# Editing a minibinder against a Chloroflexota metallopeptidase

The target, a metallopeptidase family protein from a Chloroflexota bacterium: MAPRASLKAFELLVAEALDDLPAYVHERLENVAIVVEQRARPERLERMGYDASQDLLGLYEGINKLDRTSGYHLATPDRITLFWRPIIEEVGSGNREAIRREIRKTVIHEVAHHFGIDDAELERLGG

The starting binder, an 86-residue minibinder: MLFNLNGGLGIPLLTMVQTLFVVLRGILEDIYEYLKKYSGIPDEELKKIYEEAMKKLEKEKEKQVKEVKKKMKESVTEEDWKELLN

The site includes a target helix spanning Lys8 to Asp19, strand residues Ala33 and Ile34, and a patch around Ile88, Arg96 and Ile99. The binder meets it mainly through its second, third and fourth helices.

All structures and binding outcomes here are computed predictions, and none comes from an experiment. Each round edits the reference, the best design so far, and only edits that improve on it are carried forward.

## Round 1: G8R

Binder Gly8, in a loop, grazes target Glu11. How is the thermodynamic favourability of binding affected by G8R?

Prediction: It is essentially unaffected. Arginine could pair with glutamate, but this one finds no lasting partner, which probably explains the indifference.

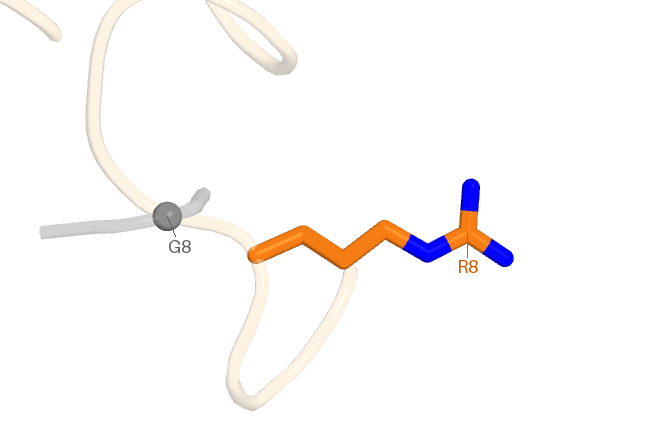
G8R, with the old binder laid onto the new pose, old side chain gray and new orange; target residues, blue in close-ups, are too distant to appear. In every panel, a dashed line is a polar contact in that particular model; the text follows the consensus of the predictions, so the two can differ.

## Round 2: G7A and L9Y

In the same binder loop, Gly7 brushes target Lys8 and Leu9 brushes target Glu11. Could G7A and L9Y give the binder a tighter hold on the target?

Prediction: No, the hold stays similar. Neither new residue makes steady contact. Target Lys8 loses its hydrogen bond to the binder's Ser75 backbone and its salt bridge to binder Asp80, so both appear dispensable here.

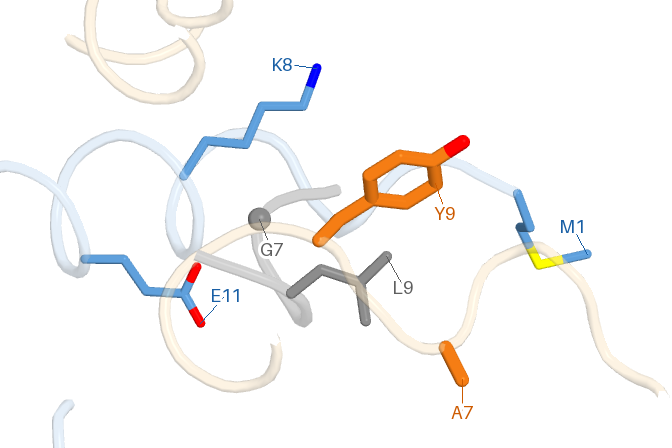
G7A and L9Y with target Met1, Lys8 and Glu11.

## Round 3: G7T and D80Y

Binder Gly7 skims target Lys8, while Asp80, in the fourth helix, rests on target Ala5 and forms a salt bridge with Lys8. What do G7T and D80Y do to the strength of the complex?

Prediction: They weaken it. Thr7 has no stable contact, and Tyr80 lies against target Ala5 and Lys8 without pairing charges. A bulky, neutral ring may suit this spot poorly, though either edit could be responsible.

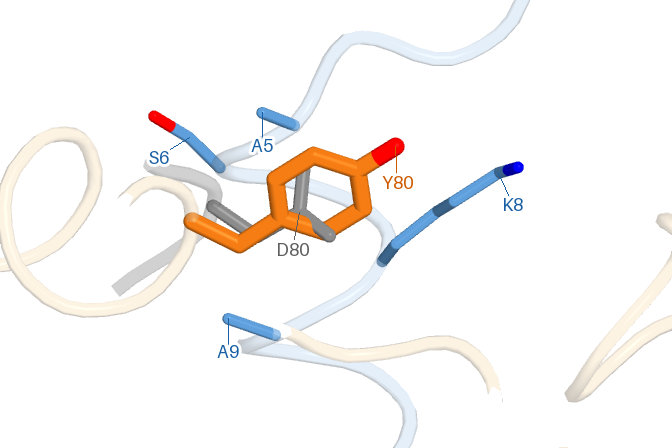
D80Y with target Ala5, Ser6, Lys8 and Ala9.

## Round 4: D30E and E78N

Binder Asp30, in the second helix, touches and hydrogen-bonds to target His73. Binder Glu78, in the fourth, forms a salt bridge with target Arg96. How do D30E and E78N affect the favourability of binding?

Prediction: It barely moves. Both positions lose their partners, while binder Leu85 picks up target Gly94. Exposed polar pairs may add little because water competes for them.

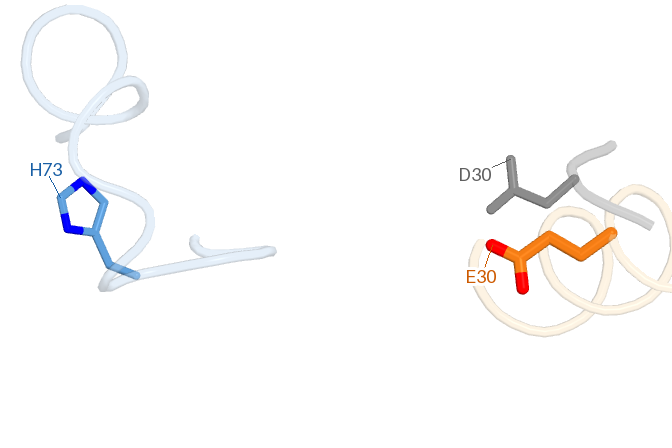
D30E with target His73.

## Round 5: V76L and E83V

Binder Val76, in the loop before the fourth helix, nestles against target Lys8, Ala9 and Leu12. Binder Glu83, within that helix, touches target Ser6. Could V76L and E83V tighten the hold?

Prediction: No, it loosens. Both replacements keep the same partners, although binder Glu78 loses target Arg96. Leucine may be too long for the valine's niche, but the contacts give no clear explanation and the edits cannot be separated.

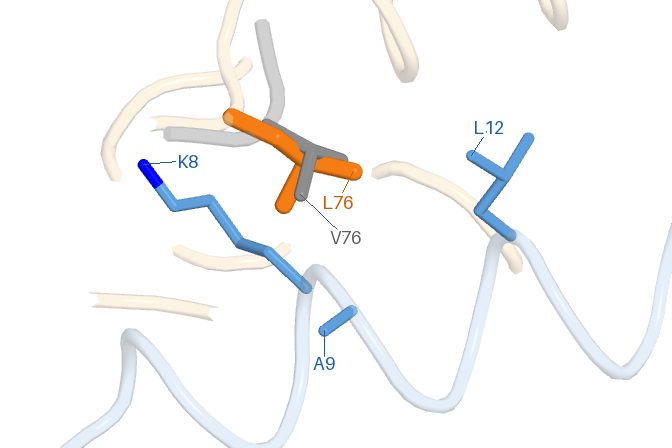
V76L with target Lys8, Ala9 and Leu12.

## Round 6: G26N and D80I

The backbone of binder Gly26, in the second helix, hydrogen-bonds to target His73, and binder Asp80 meets target Ala5 and Lys8. What do G26N and D80I do to the complex?

Prediction: They weaken it. Asn26 only grazes target His73 and Ala75, Ile80 keeps just Ala5, and binder Ile11 slips off target Ile34. Losses at several places may add up.

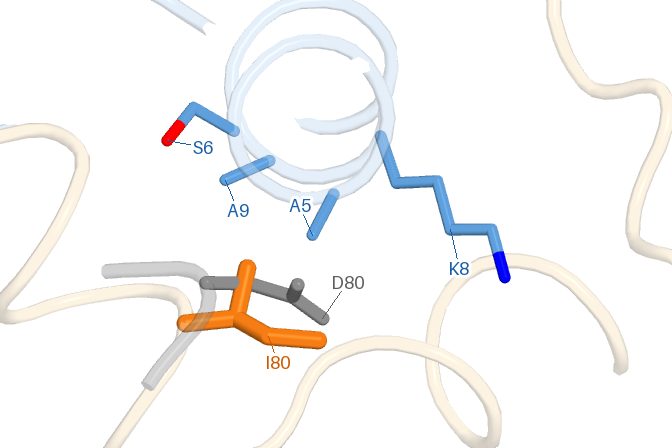
D80I with target Ala5, Ser6, Lys8 and Ala9.

## Round 7: V76M

Binder Val76 sits against target Lys8, Ala9 and Leu12. How is the favourability of binding affected by V76M alone?

Prediction: It goes down. Met76 misses target Leu12, the binder shifts, and its Ile11 leaves target Glu11, Val14 and Ile34. Together with round 5, this suggests that compact valine seats the binder better than a longer hydrophobic side chain does.

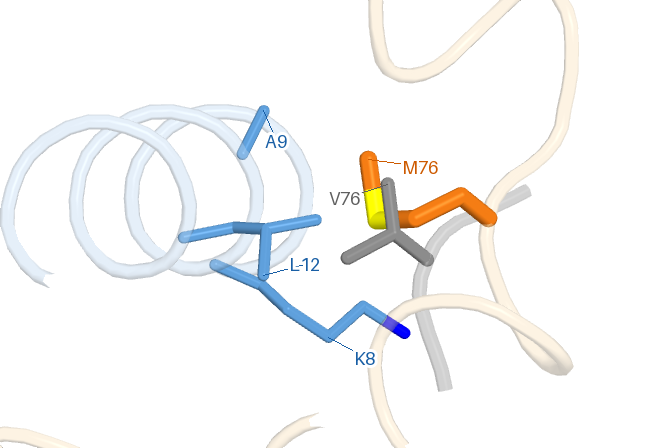
V76M with target Lys8, Ala9 and Leu12.

## Round 8: I27W and D80V

Binder Ile27, in the second helix, just reaches target His73, while binder Asp80 touches target Ala5 and pairs with Lys8. Could I27W and D80V give a tighter hold?

Prediction: No, a far looser one. Trp27 finds no steady target contact, Val80 retains only Ala5, and binder Lys69 leaves target Ala15. Every hydrophobic replacement of Asp80 has accompanied a decline, hinting that a polar residue suits it, but each has come with another edit.

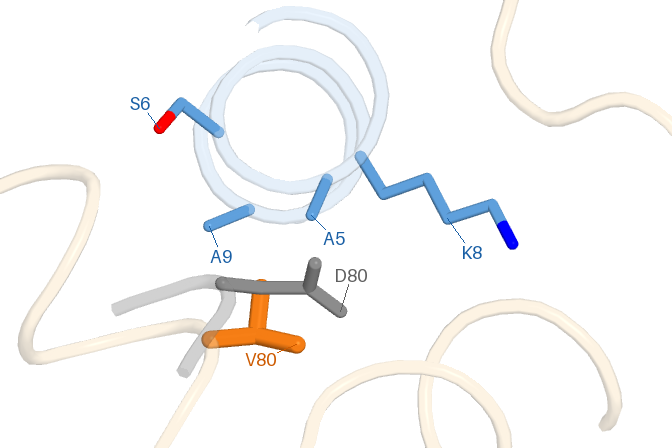
D80V with target Ala5, Ser6, Lys8 and Ala9.

## Round 9: G8K

Binder Gly8 lies at the fringe of target Glu11. What does G8K do to the strength of the complex?

Prediction: Nothing notable. Like arginine, the lysine engages nothing consistently, probably facing solvent. Binder Ser75 and Asp80 again give up their bonds to target Lys8 without evident cost.

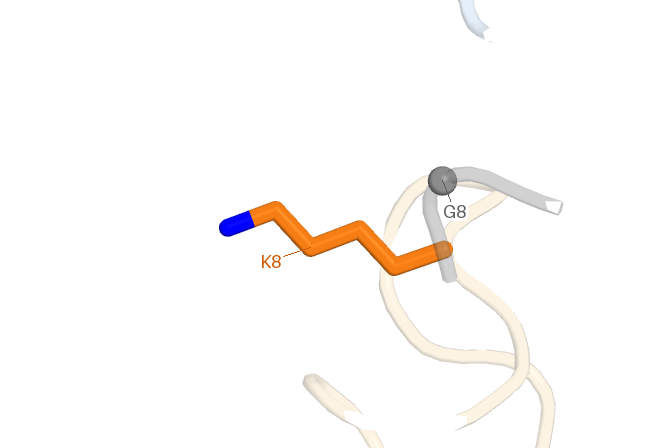
G8K, with the old binder laid onto the new pose and no target residue near enough to draw.

## Round 10: G7Y and E83F

Binder Gly7 brushes target Lys8, and binder Glu83 leans on target Ser6. How do G7Y and E83F affect the favourability of binding?

Prediction: It stays about level. Tyr7 makes no lasting contact and Phe83 simply takes over at target Ser6. Aromatic rings pay off when buried, and these edge positions seem to offer little cover.

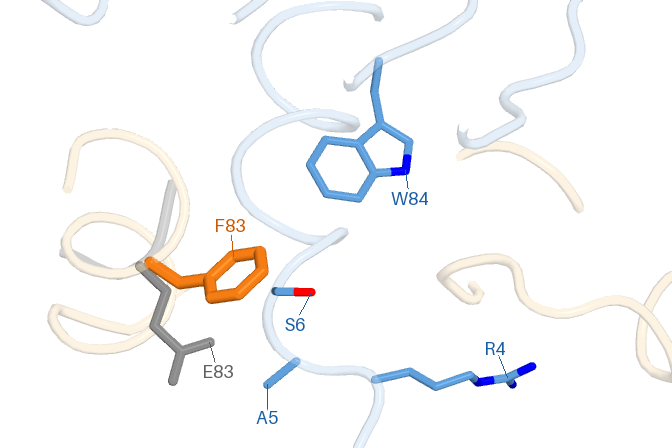
E83F with target Arg4, Ala5, Ser6 and Trp84.

## Round 11: E83Q

Binder Glu83 rests against target Ser6. Could E83Q, which removes its charge but keeps its size, tighten the hold?

Prediction: No, the hold stays similar. Gln83 lightly touches target Ala2, Ala5 and Ser6, so the negative charge appears unnecessary.

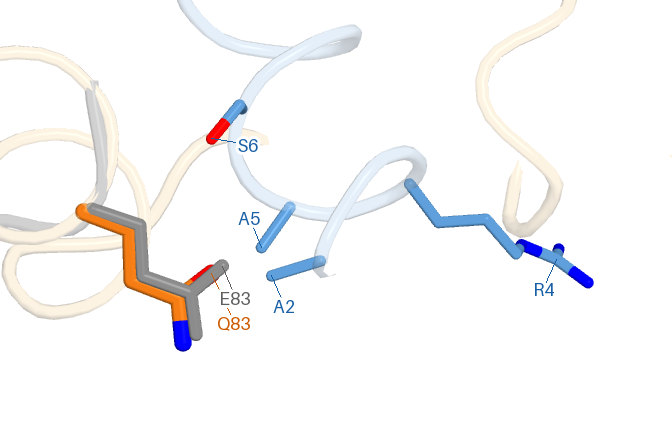
E83Q with target Ala2, Arg4, Ala5 and Ser6.

## Round 12: L84K

Binder Leu84, in the fourth helix, sits among target Ser6, Ala9, Phe10, Ile88 and Ile99. What does L84K do to the complex?

Prediction: It weakens it. Lys84 keeps none of those contacts, and binder Leu85 moves from target Asn95 and Arg96 to Ser6 and Trp84. The likely cause is the cost of burying a charge in a largely hydrophobic pocket.

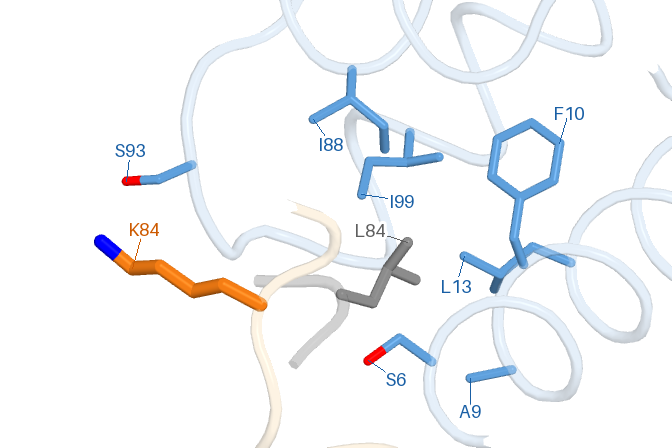
L84K with target Ser6, Ala9, Phe10, Leu13, Ile88, Ser93 and Ile99.

## Round 13: F21Y

Binder Phe21, in the second helix, has no regular contact with the target. How is the favourability of binding affected by F21Y?

Prediction: It goes up, and this design becomes the reference. Tyr21 grazes target Glu30, while binder Lys69 leaves target Ala15 and binder Leu84 leaves target Ser6. The added hydroxyl may suit the polar surroundings of Glu30, but so faint a contact does not fully explain the gain.

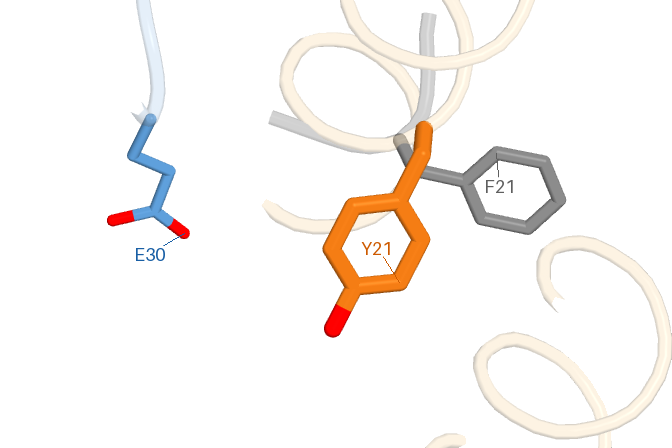
F21Y with target Glu30.

## Round 14: I11F

In the new reference, binder Ile11, in the second helix, fits against target Glu11, Val14, Ala15, Ile34 and Val36. Could I11F give a tighter hold?

Prediction: No, a looser one. Phe11 keeps those partners and adds target Leu18. However, the binder loses hydrogen bonds from its Gly10 backbone to target Glu11 and from its Gln18 to the target Glu30 backbone, and its Thr15 comes off target Ala33. The ring probably nudges the helix out of place.

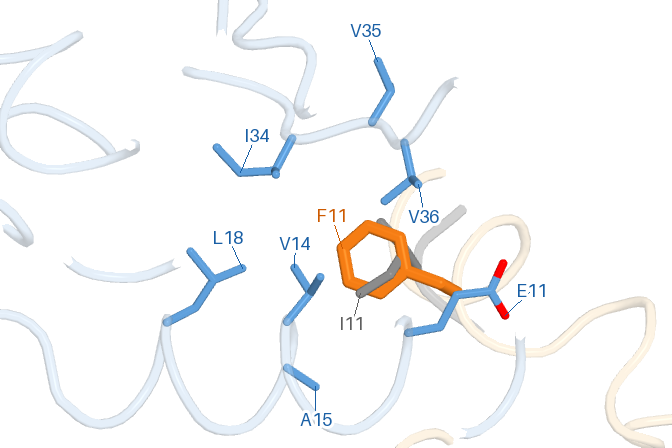
I11F with target Glu11, Val14, Ala15, Leu18, Ile34 and Val36.

## Round 15: G26I and E83Y

Binder Gly26 now has no steady partner, and binder Glu83 only skims target Ala5 and Ser6. What do G26I and E83Y do to the complex?

Prediction: They weaken it. Ile26 meets target His73, and Tyr83 touches target Pro3 and Ser6 and hydrogen-bonds to Arg85. Meanwhile, binder Gln18 and Arg25 lose their bonds to target Glu30, and binder Ile11 leaves target Ala15. The peripheral gains seem not to repay these losses.

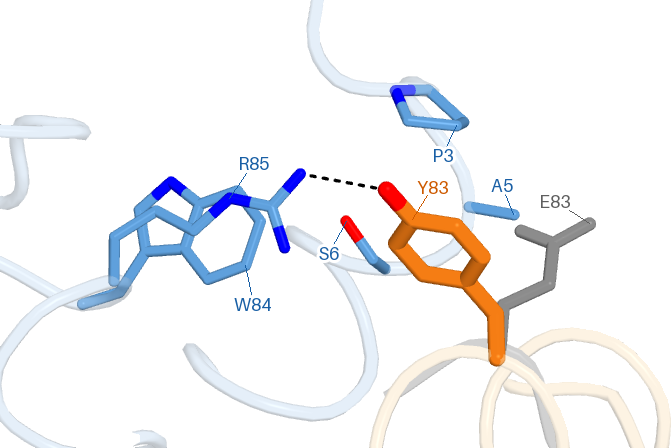
E83Y with target Pro3, Ala5, Ser6, Trp84 and Arg85.

## Round 16: E78F and E83D

Binder Glu78 pairs with target Arg96, and binder Glu83 brushes target Ala5 and Ser6. How do E78F and E83D affect the favourability of binding?

Prediction: It goes down. Phe78 has no stable partner, and Asp83 touches target Ser6. The lost salt bridge is an incomplete explanation, since round 4 tolerates that loss. An exposed ring or aspartate's poorer fit to helices may contribute.

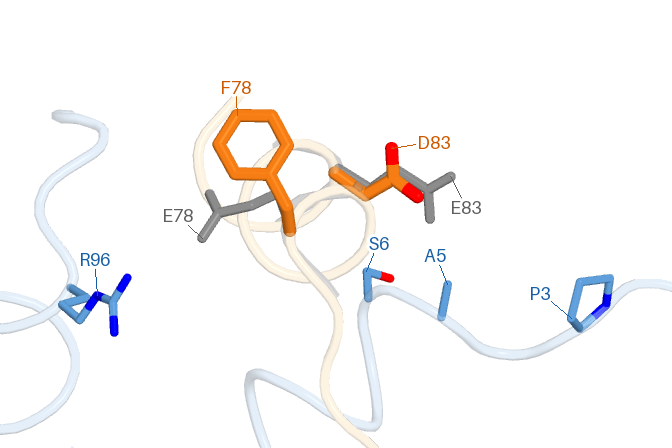
E78F and E83D with target Pro3, Ala5, Ser6 and Arg96.

## Round 17: Q18R

Binder Gln18, in the second helix, hydrogen-bonds to the backbone of target Glu30. Could Q18R tighten the hold?

Prediction: No, it loosens. Arg18 bonds instead to the backbone of target Leu29 and Val32. The original bond may be better placed, or the new charge costly to pull out of water.

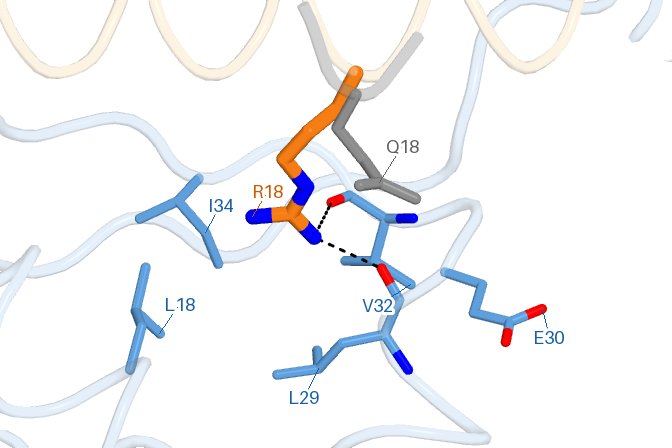
Q18R with target Leu18, Leu29, Glu30, Val32 and Ile34.

## Round 18: Q18V and K69L

Binder Gln18 bonds to the target Glu30 backbone, and binder Lys69, in the third helix, forms a salt bridge with target Asp19. What do Q18V and K69L do to the complex?

Prediction: They weaken it greatly. Val18, whose side chain cannot hydrogen-bond, loses touch with the target. Leu69 trades the salt bridge for contact with target Ala15, and binder Gly10 loses its bond to target Glu11. Round 17 makes the loss of glutamine a plausible cause, though K69L may share the blame.

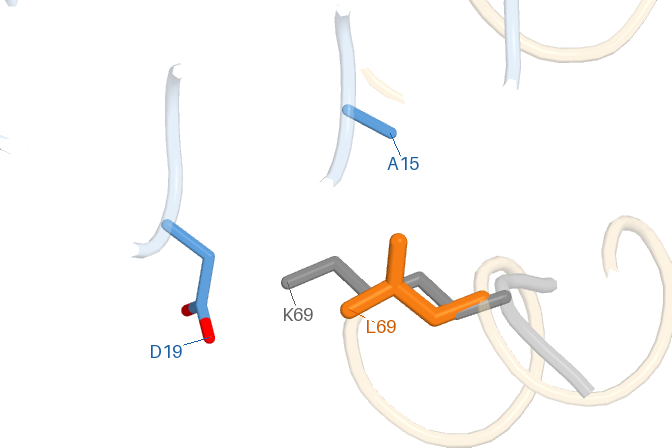
K69L with target Ala15 and Asp19.

## Round 19: T15N and K69I

Binder Thr15, in the second helix, touches target Ala33 and hydrogen-bonds to the Ile34 backbone. Binder Lys69 pairs with target Asp19. How do T15N and K69I affect the favourability of binding?

Prediction: It goes up, and both edits are kept. Asn15 preserves threonine's interactions and also presses against target Ile34. Ile69 covers target Ala15 and Asp19, while binder Lys66 takes over the salt bridge. Binder Leu14 gains target Ala15 and binder Gln18 settles against target Glu30, though binder Gly10 loses its hydrogen bond and binder Ile11 leaves target Val36. Closer packing with the charge pairing preserved may explain the gain, but neither edit can be credited alone.

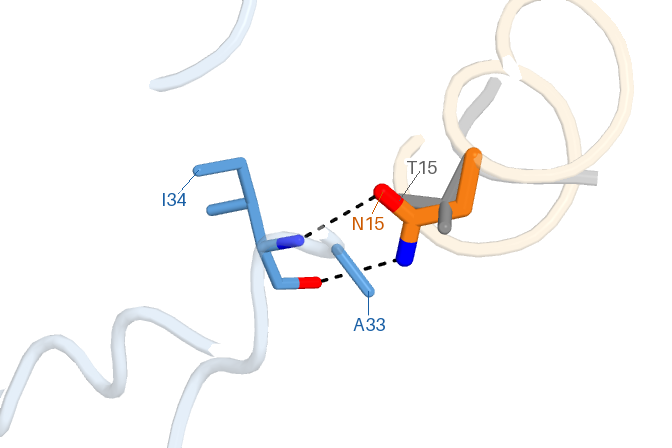
T15N with target Ala33 and Ile34.

## What this target wants

The best design carries T15N, F21Y and K69I. It is predicted to bind far better than the start, with a confidently modelled interface.

Its sequence: MLFNLNGGLGIPLLNMVQTLYVVLRGILEDIYEYLKKYSGIPDEELKKIYEEAMKKLEKEKEKQVKEVIKKMKESVTEEDWKELLN

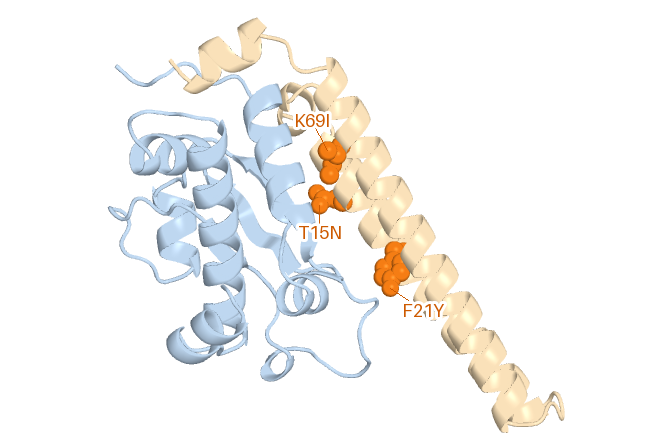
The final complex, with the target pale blue, the binder pale orange and side chains that differ from the start as orange spheres.

The predictions favor well-fitted hydrophobic residues along the target's Lys8 to Asp19 helix: binder Ile11 by target Val14 and Ile34, compact Val76 by Ala9 and Leu12, and Leu84 in the pocket formed by Phe10, Ile88 and Ile99. Binder Met72 and Trp81 also cover target Leu12, although no round tests them.

Near the target's strand, the predictions favor neutral polar side chains that reach its backbone, with binder Asn15 bonding to Ile34 and Gln18 to Glu30, and with Tyr21 nearby. Binder Ile69, introduced together with Asn15, suits target Ala15 while binder Lys66 pairs with target Asp19.

Enlarging binder Ile11 or Val76, putting a charge at position 84 and replacing Gln18 are best avoided, as, less certainly, is making Asp80 hydrophobic. No edit tried at binder positions 7 to 9 or 83 brings a predicted gain.